Our target is a uracil-DNA glycosylase-like domain-containing protein. The site is a patch of helices and loops, where lysines lie among hydrophobic side chains and exposed backbone.

Here is the target: MIRYRYKKPVILFVGINPHPGSFNRRVPFSNNKLFWYLLSEAGLIKEKREELRDDKTLERVYKEKFNTVYELGFVNIIDRPTRDITGIKKHEELPGRKKISRIIKAEMPKVVCFIGKVTYEKYAGSKDFSFGWQENIGASKVFVMHFPLRGEALIRVRELQEIKRTIQSL

And here is our starting binder, a nanobody: QVQLVESGGGLVRPGGSLRLSCAASGSDIEDYYMGWYRQAPGKQRELVARITYADDTNYADSVKGRFTISRDNAKNAVYLQMNSLKPEDTAVYYCNAGRLRRDGPNYWGQGTQVTVSS

This is the structural model for those sequences.
């Protein structure tokens, strides 16, 4: 079970649900660590890919630095693990919409970053959008990034760097 | 809480060089974005250079190619190498420690004077 960390983040990352491997390790994206490597390449965390490959190091970074030092947050819409999105049941996302909205209101992140189109579709209830910036949620800017575990790393790094630049210009 | 002390300021002729140092204590700078700001008389304090905890750097347009920020986490120190100095660089230079959130707590040194004059 993953203990989510999202106390007053600058960037709140929203995922759809955990892979069983990440759920068992109790760290988001720890079954395939590519998301963490993208954070490192974008400069949002200082640890390098070589360090992050180690499960104990990654767990320590998540528990001790991710939220409190790097000011990042993470929460999934759905807490139940599945191997992929085809295992998600109809309407299973509905409680998570309310949960995410309450967290955004309470913690007031500068940016909410939805990880992948499906994540934002499930949150917003619409397919009528493109990657990138969306309408704000309250005072929070909203970004939809490409899903990290497929496709070109450079695109995802550029998306994260754009979010970082936007925060630094505010 | 972070304590910051700048040094290395002084009087230098146009075209000259100076190296500013910022010694930190109270916390490890490895967890901070470190920066140099400057304030000329009658002007607002402005960013000169910043280096993140991931060593990404950012410079004001007016100093690009002339100034280099660096950090040494083992010595808990930050440096600003200033080359090709111009009279317009005359200011008090301040070291800063902050994080990704710009509106959060920031820590400042007392400043060091740099004067570029014939």
């Amino acid at each position: 079970m993953i203990r989510y960390r999202y106390k007053k983040p600058v960037i709140l990352f929203v995922g759809i649900n955990p892979h069983p491997g990440s759920f068992n390790r109790r760290v988001p994206f720890s079954n395939n660590k590519l998301f963490w490597y993208l954070l490192s390449e974008a400069g949002l965390i200082k640890e390098k890919r070589e360090e992050l490959r180690d499960d104990k190091t990654l767990e320590r970074v998540y528990k001790e630095k991710f939220n409190t030092v790097y000011e990042l947050g993470f929460v999934n819409i759905i807490d139940r693990p599945t191997r992929d999105i085809t295992g998600i049941k109809k309407h299973e996302e509905l409680p998570g919409r309310k949960k995410i909205s309450r967290i955004i209101k309470a913690e007031m992140p500068k940016v909410v970053c939805f990880i992948g189109k499906v994540t934002y579709e499930k949150y917003a209830g619409s397919k009528d959008f493109s990657f990138g910036w969306q309408e704000n949620i309250g005072a929070s800017k909203v970004f939809v990034m490409h899903f990290p575990l497929r496709g070109e790393a450079l695109i995802r790094v550029r998306e994260l760097q754009e979010i970082k630049r936007t925060i630094q210009s505010l | 809480q972070v304590q910051l002390v700048e040094s290395g300021g002084g009087l230098v002729r146009p075209g000259g060089s100076l190296r500013l140092s910022c010694a930190a204590s109270g916390s490890d700078i490895e967890d901070y974005y470190m920066g140099w700001y400057r304030q000329a008389p009658g002007k607002q304090r402005e960013l000169v250079a910043r280096i993140t905890y991931a060593d990404d750097t950012n410079y004001a347009d007016s100093v690009k190619g002339r100034f280099t920020i660096s950090r040494d986490n083992a010595k808990n120190a930050v440096y600003l190498q200033m080359n090709s100095l111009k009279p317009e660089d005359t200011a008090v230079y301040y070291c800063n420690a902050g994080r990704l959130r710009r509106d959060g707590p920031n820590y400042w040194g007392q400043g060091t004077q740099v004067t570029v004059s014939s």

Residues are numbered sequentially along each chain, with no antibody scheme. All the structures and binding outcomes are computed, not measured.

We begin with three binder swaps, Y33F, Y53T and R102H. Y33 only grazes the target. Y53, in CDR2, hydrogen-bonds to the target's L44 backbone and rests against I45, K46 and Y70, while R102, in CDR3, bonds to its Q168 backbone. The predicted interface is far worse than at the start. No reliable binding arrangement emerges, and we can't assign blame among the three.

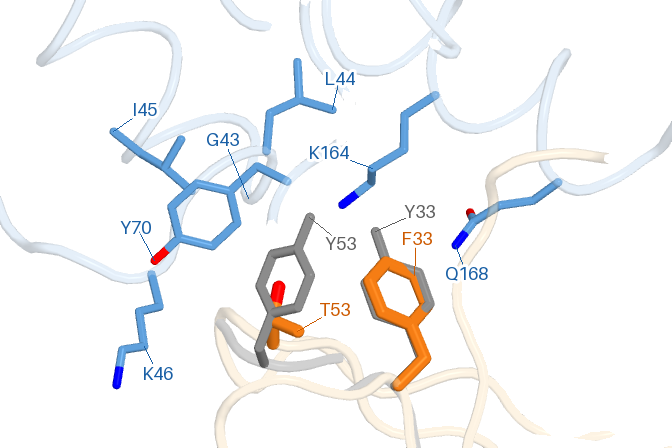
Y53T and Y33F laid onto the earlier pose, with old side chains gray, new ones orange and target residues, including L44, Y70 and Q168, blue. Each close-up shows one of several predicted models, with close polar atoms joined by dashes; the text goes by what most predictions agree on, which may be fewer bonds.

Next is N106D, at a CDR3 position with no stable target contact. In predicted binding, it is a step backward. The mutant can't be placed with confidence, and the contacts don't say why.

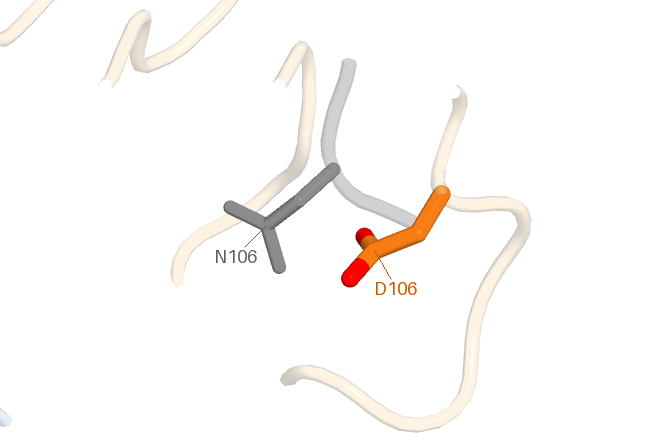
N106D, with no target residue close enough to draw.

Now take D31Y with D55G. D31, in CDR1, forms a salt bridge with target K65 and touches V69; D55 has no lasting partner. The pair makes a better predicted binder, and becomes our working design. Y31 lies against target K46, V69 and Y70 and hydrogen-bonds to K65, while binder Y33, R50 and L100 gain contacts with target Q168. Tyrosine plausibly covers more surface while keeping a polar link, though G55 may contribute.

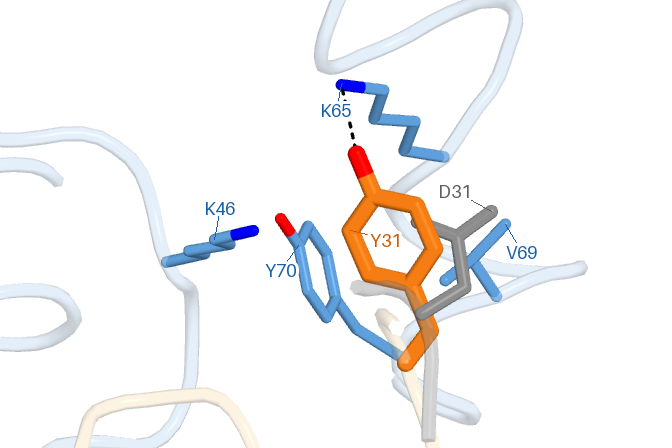
D31Y beside target K46, K65, V69 and Y70.

What about E30D with R50N? E30 pairs with target K46, and R50 hydrogen-bonds to target Q168. The swaps are computed to be detrimental. Both new residues merely brush their partners, and binder L100 loses its bond to Q168. The shorter side chains probably lack the reach.

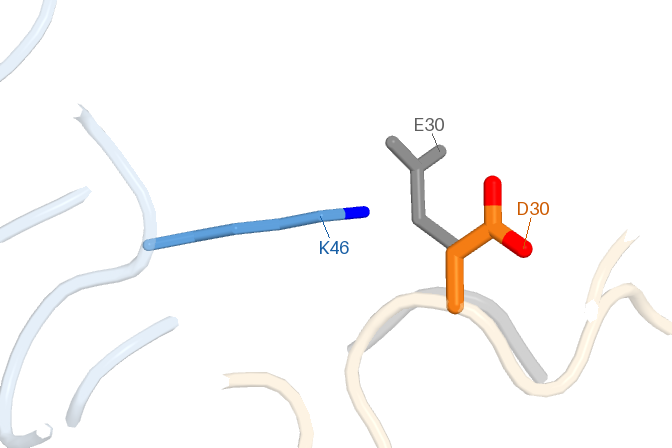
E30D beside target K46.

E30V with Y31F changes that same K46 partner, along with the tyrosine bonded to target K65. We expect a far worse interface than the working design's. No convincing pose appears. Neither replacement can make those polar links to the lysines, which may be the reason.

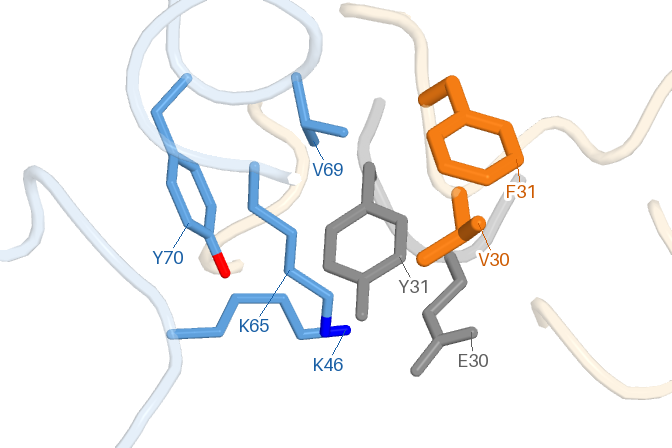
Y31F and E30V with target K46, K65, V69 and Y70.

T52S alters a CDR2 residue that doesn't consistently touch the target. In modelled binding it is an improvement, so we carry it forward. S52 makes no stable contact either, but its neighbour Y53 now presses against target L44, suggesting an indirect effect on how the loop sits.

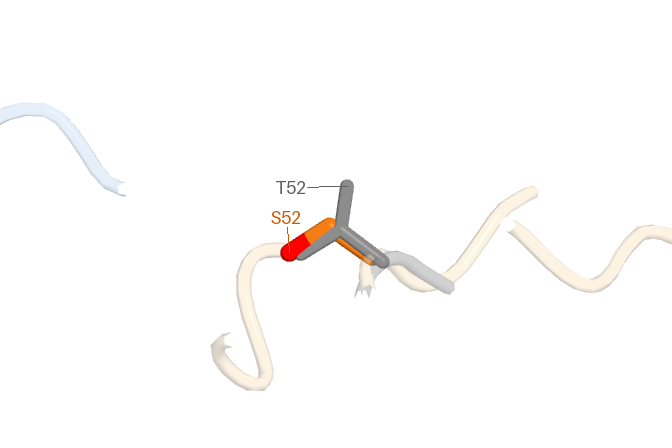
T52S, with no target residue in drawing range.

Then come Y31G, Y33W and R99L. Y31 covers the target patch around V69, Y33 leans on target Q168, and R99 bonds to the target's V69 backbone and touches E71. These swaps make a far poorer predicted binder. It has no dependable pose; losing the ring at 31 is one possible cause among several.

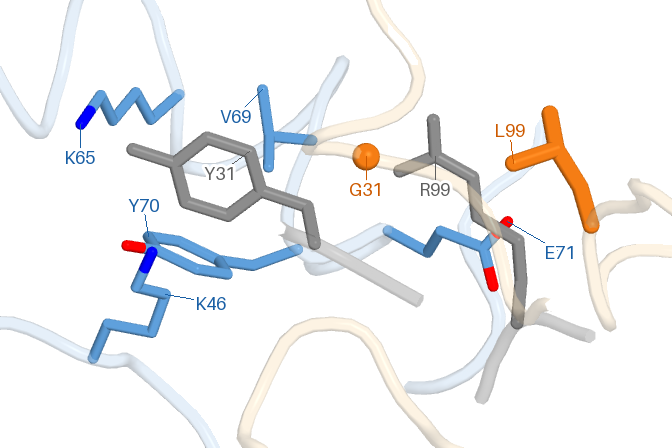
Y31G and R99L with target K46, K65, V69, Y70 and E71.

D103W replaces a CDR3 aspartate that forms a salt bridge with target K110. For predicted binding, this is highly detrimental. The nanobody can no longer be placed reliably, perhaps because a bulky, neutral ring is a poor substitute for an acid among lysines.

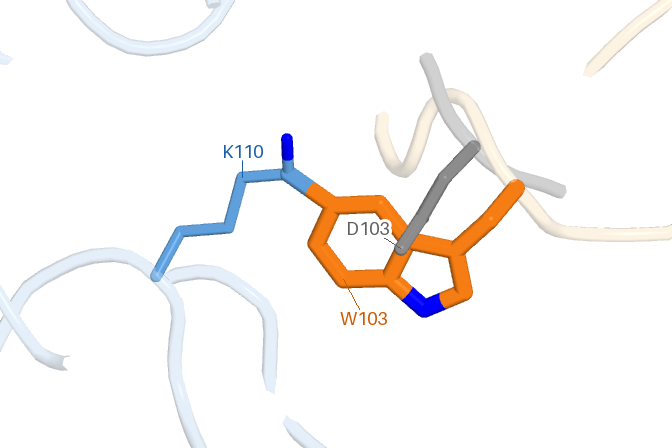
D103W beside target K110.

Consider Y31W by itself. The tyrosine contacts target K46, V69 and Y70 and bonds to K65. The modelled interface is far worse. Tryptophan touches all four, but the hydrogen bond is gone, and binder Y53 stops packing against target L44 and I45. So an aromatic ring seems insufficient: its size and the hydroxyl probably matter.

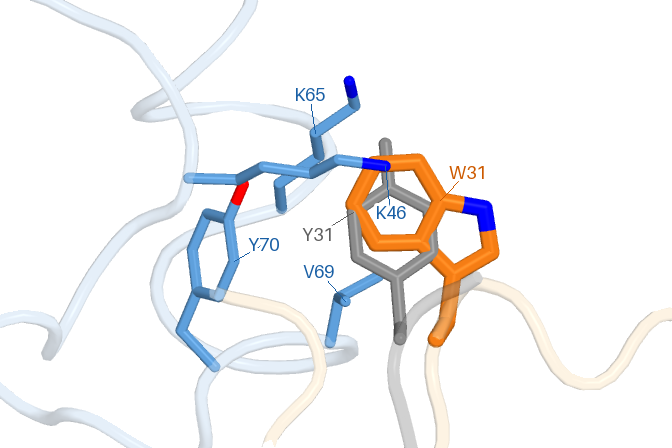
Y31W with target K46, K65, V69 and Y70.

The next mutant combines E30L, Y31I and L100M. E30 and Y31 hold target K46 and K65, while L100 nestles against target V10 and I167 and bonds through its backbone to E71 and Q168. In predicted binding, this is a large step backward. The pose shifts: L30 has no stable partner, I31 keeps only V69, and M100 touches I167 with backbone bonds to E71 and K110. Binder Y53 loses target L44 and I45. New CDR3 contacts apparently can't make up for these losses.

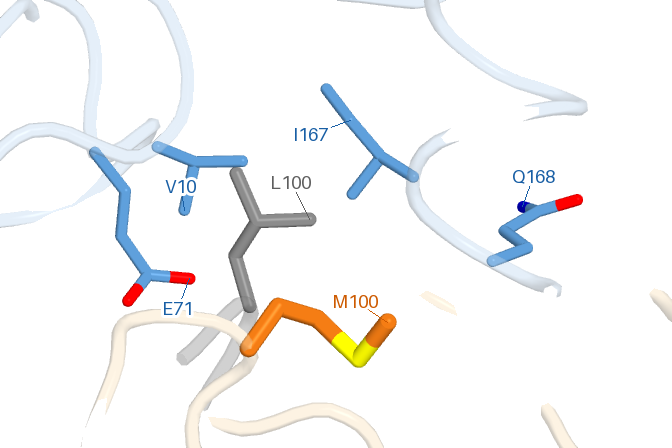
L100M with target V10, E71, I167 and Q168, the old binder laid onto the new pose.

Y53L swaps the tyrosine that bonds to the target's L44 backbone and sits against L44, I45 and Y70. Relative to the working design, we get a poorer predicted binder. Leucine reaches target I45, K46 and Y70, but its side chain can't hydrogen-bond, so packing alone appears not to be enough.

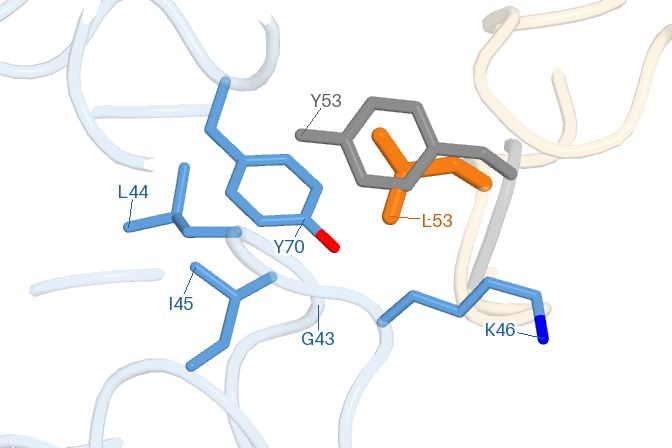
Y53L with target G43, L44, I45, K46 and Y70.

R50F changes the arginine that hydrogen-bonds to target Q168. Its computed effect on binding is detrimental. Phenylalanine still touches Q168, without the bond, and binder R101 loses its salt bridge to target E71. The glutamine likely prefers a long, polar partner here.

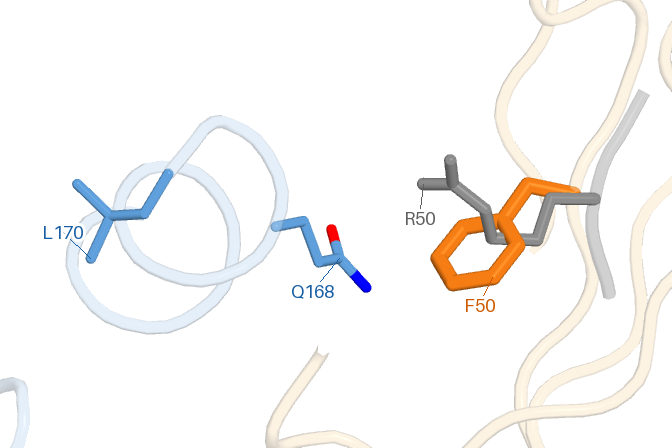
R50F with target Q168 and L170.

Now A54E with R101K. A54 sits against target G43; R101 bonds to the target's K8 and P9 backbone, touches V10 and pairs with E71. The interface is predicted to be far worse. No trustworthy pose results. Lysine may fail to reproduce arginine's fan of hydrogen bonds, or glutamate may crowd G43.

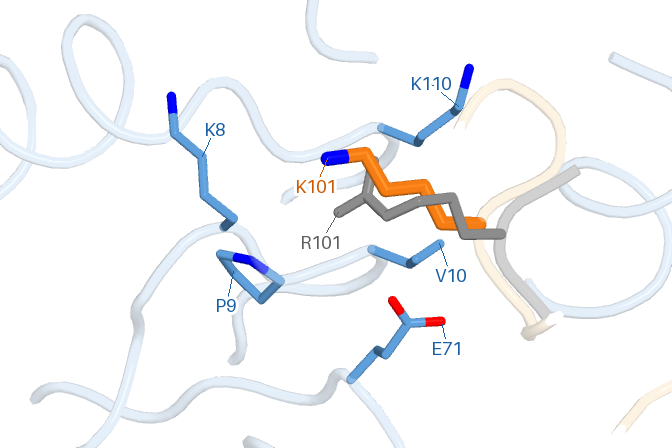
R101K with target K8, P9, V10, E71 and K110.

Y31L with R99Y changes two residues that meet target V69, the first by packing and the second by a bond to its backbone. In expected binding, this is a major setback. Again the placement is uncertain. Lost hydrogen bonds could explain it, but we can't separate the swaps.

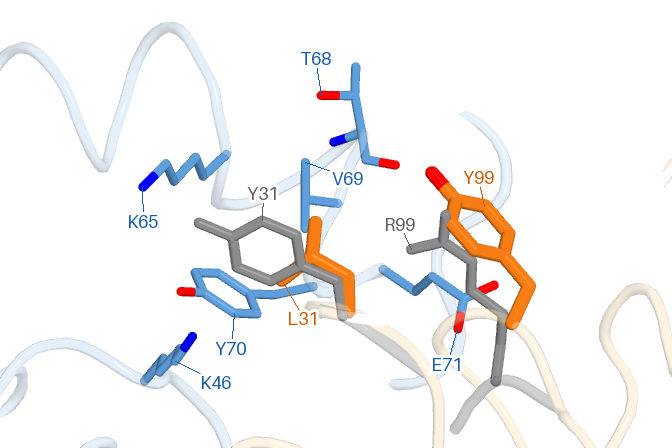
Y31L and R99Y laid onto the earlier pose, with target residues including K65, V69 and E71.

Take D28S in CDR1, with G104A and N106Q in CDR3. None of the old residues keeps a stable target contact. Together the swaps make a far better predicted binder, and we keep them. The new residues have no regular partners either, but the pose shifts. Binder Y33 hydrogen-bonds to target Q168, framework L47 meets target L170, and Y53 trades packing against target L44 and I45 for K46. Altered loop shape may be responsible, though direct contacts don't explain the gain.

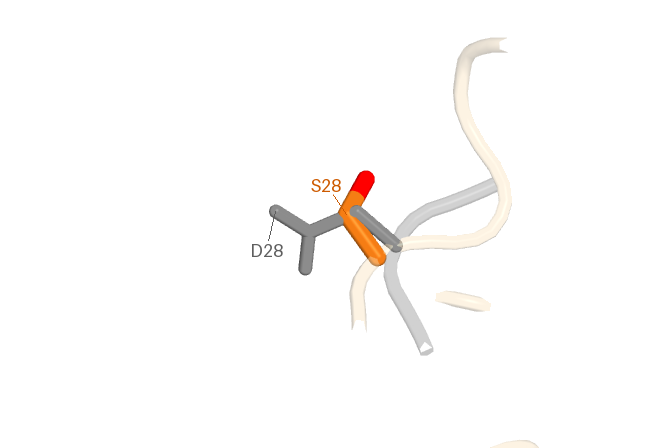
D28S, with no target residue near enough to show.

That gives the best design, predicted to bind far better than the start, with D28S, D31Y, T52S, D55G, G104A and N106Q.

Its sequence is: QVQLVESGGGLVRPGGSLRLSCAASGSSIEYYYMGWYRQAPGKQRELVARISYAGDTNYADSVKGRFTISRDNAKNAVYLQMNSLKPEDTAVYYCNAGRLRRDAPQYWGQGTQVTVSS

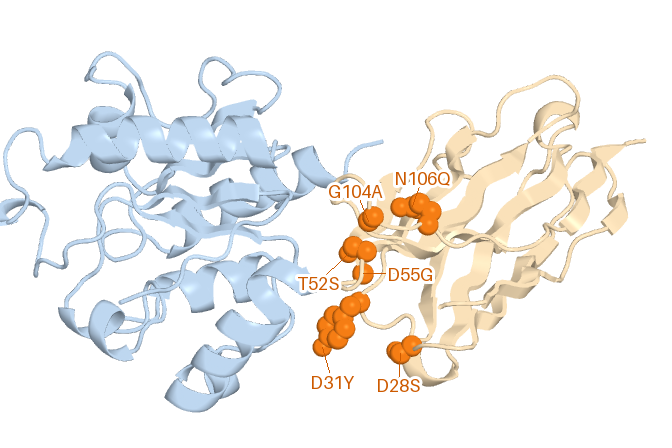
The whole final complex, target pale blue and binder pale orange, with side chains that differ from the start as orange spheres.

So what does this target want? The predictions favor tyrosines at binder positions 31 and 53, each combining packing around target K46 and Y70 with a hydrogen bond. They favor acids facing target lysines: in the final model, E30 meets K46, D103 now meets K8, and the untested D56 meets K164. Binder Y33 and R50 offer hydrogen bonds to target Q168, while R99, L100 and R101 hold the target's stretch from N67 to E71. Several of these positions changed only in combination, so their individual needs are less certain.

The predictions argue against shortening the long polar side chains, trading hydrogen bonds or salt bridges for hydrophobic bulk, and putting aspartate at 106. They favor keeping that mix of packing and polar contacts, while trying modest swaps in the loop positions beside it.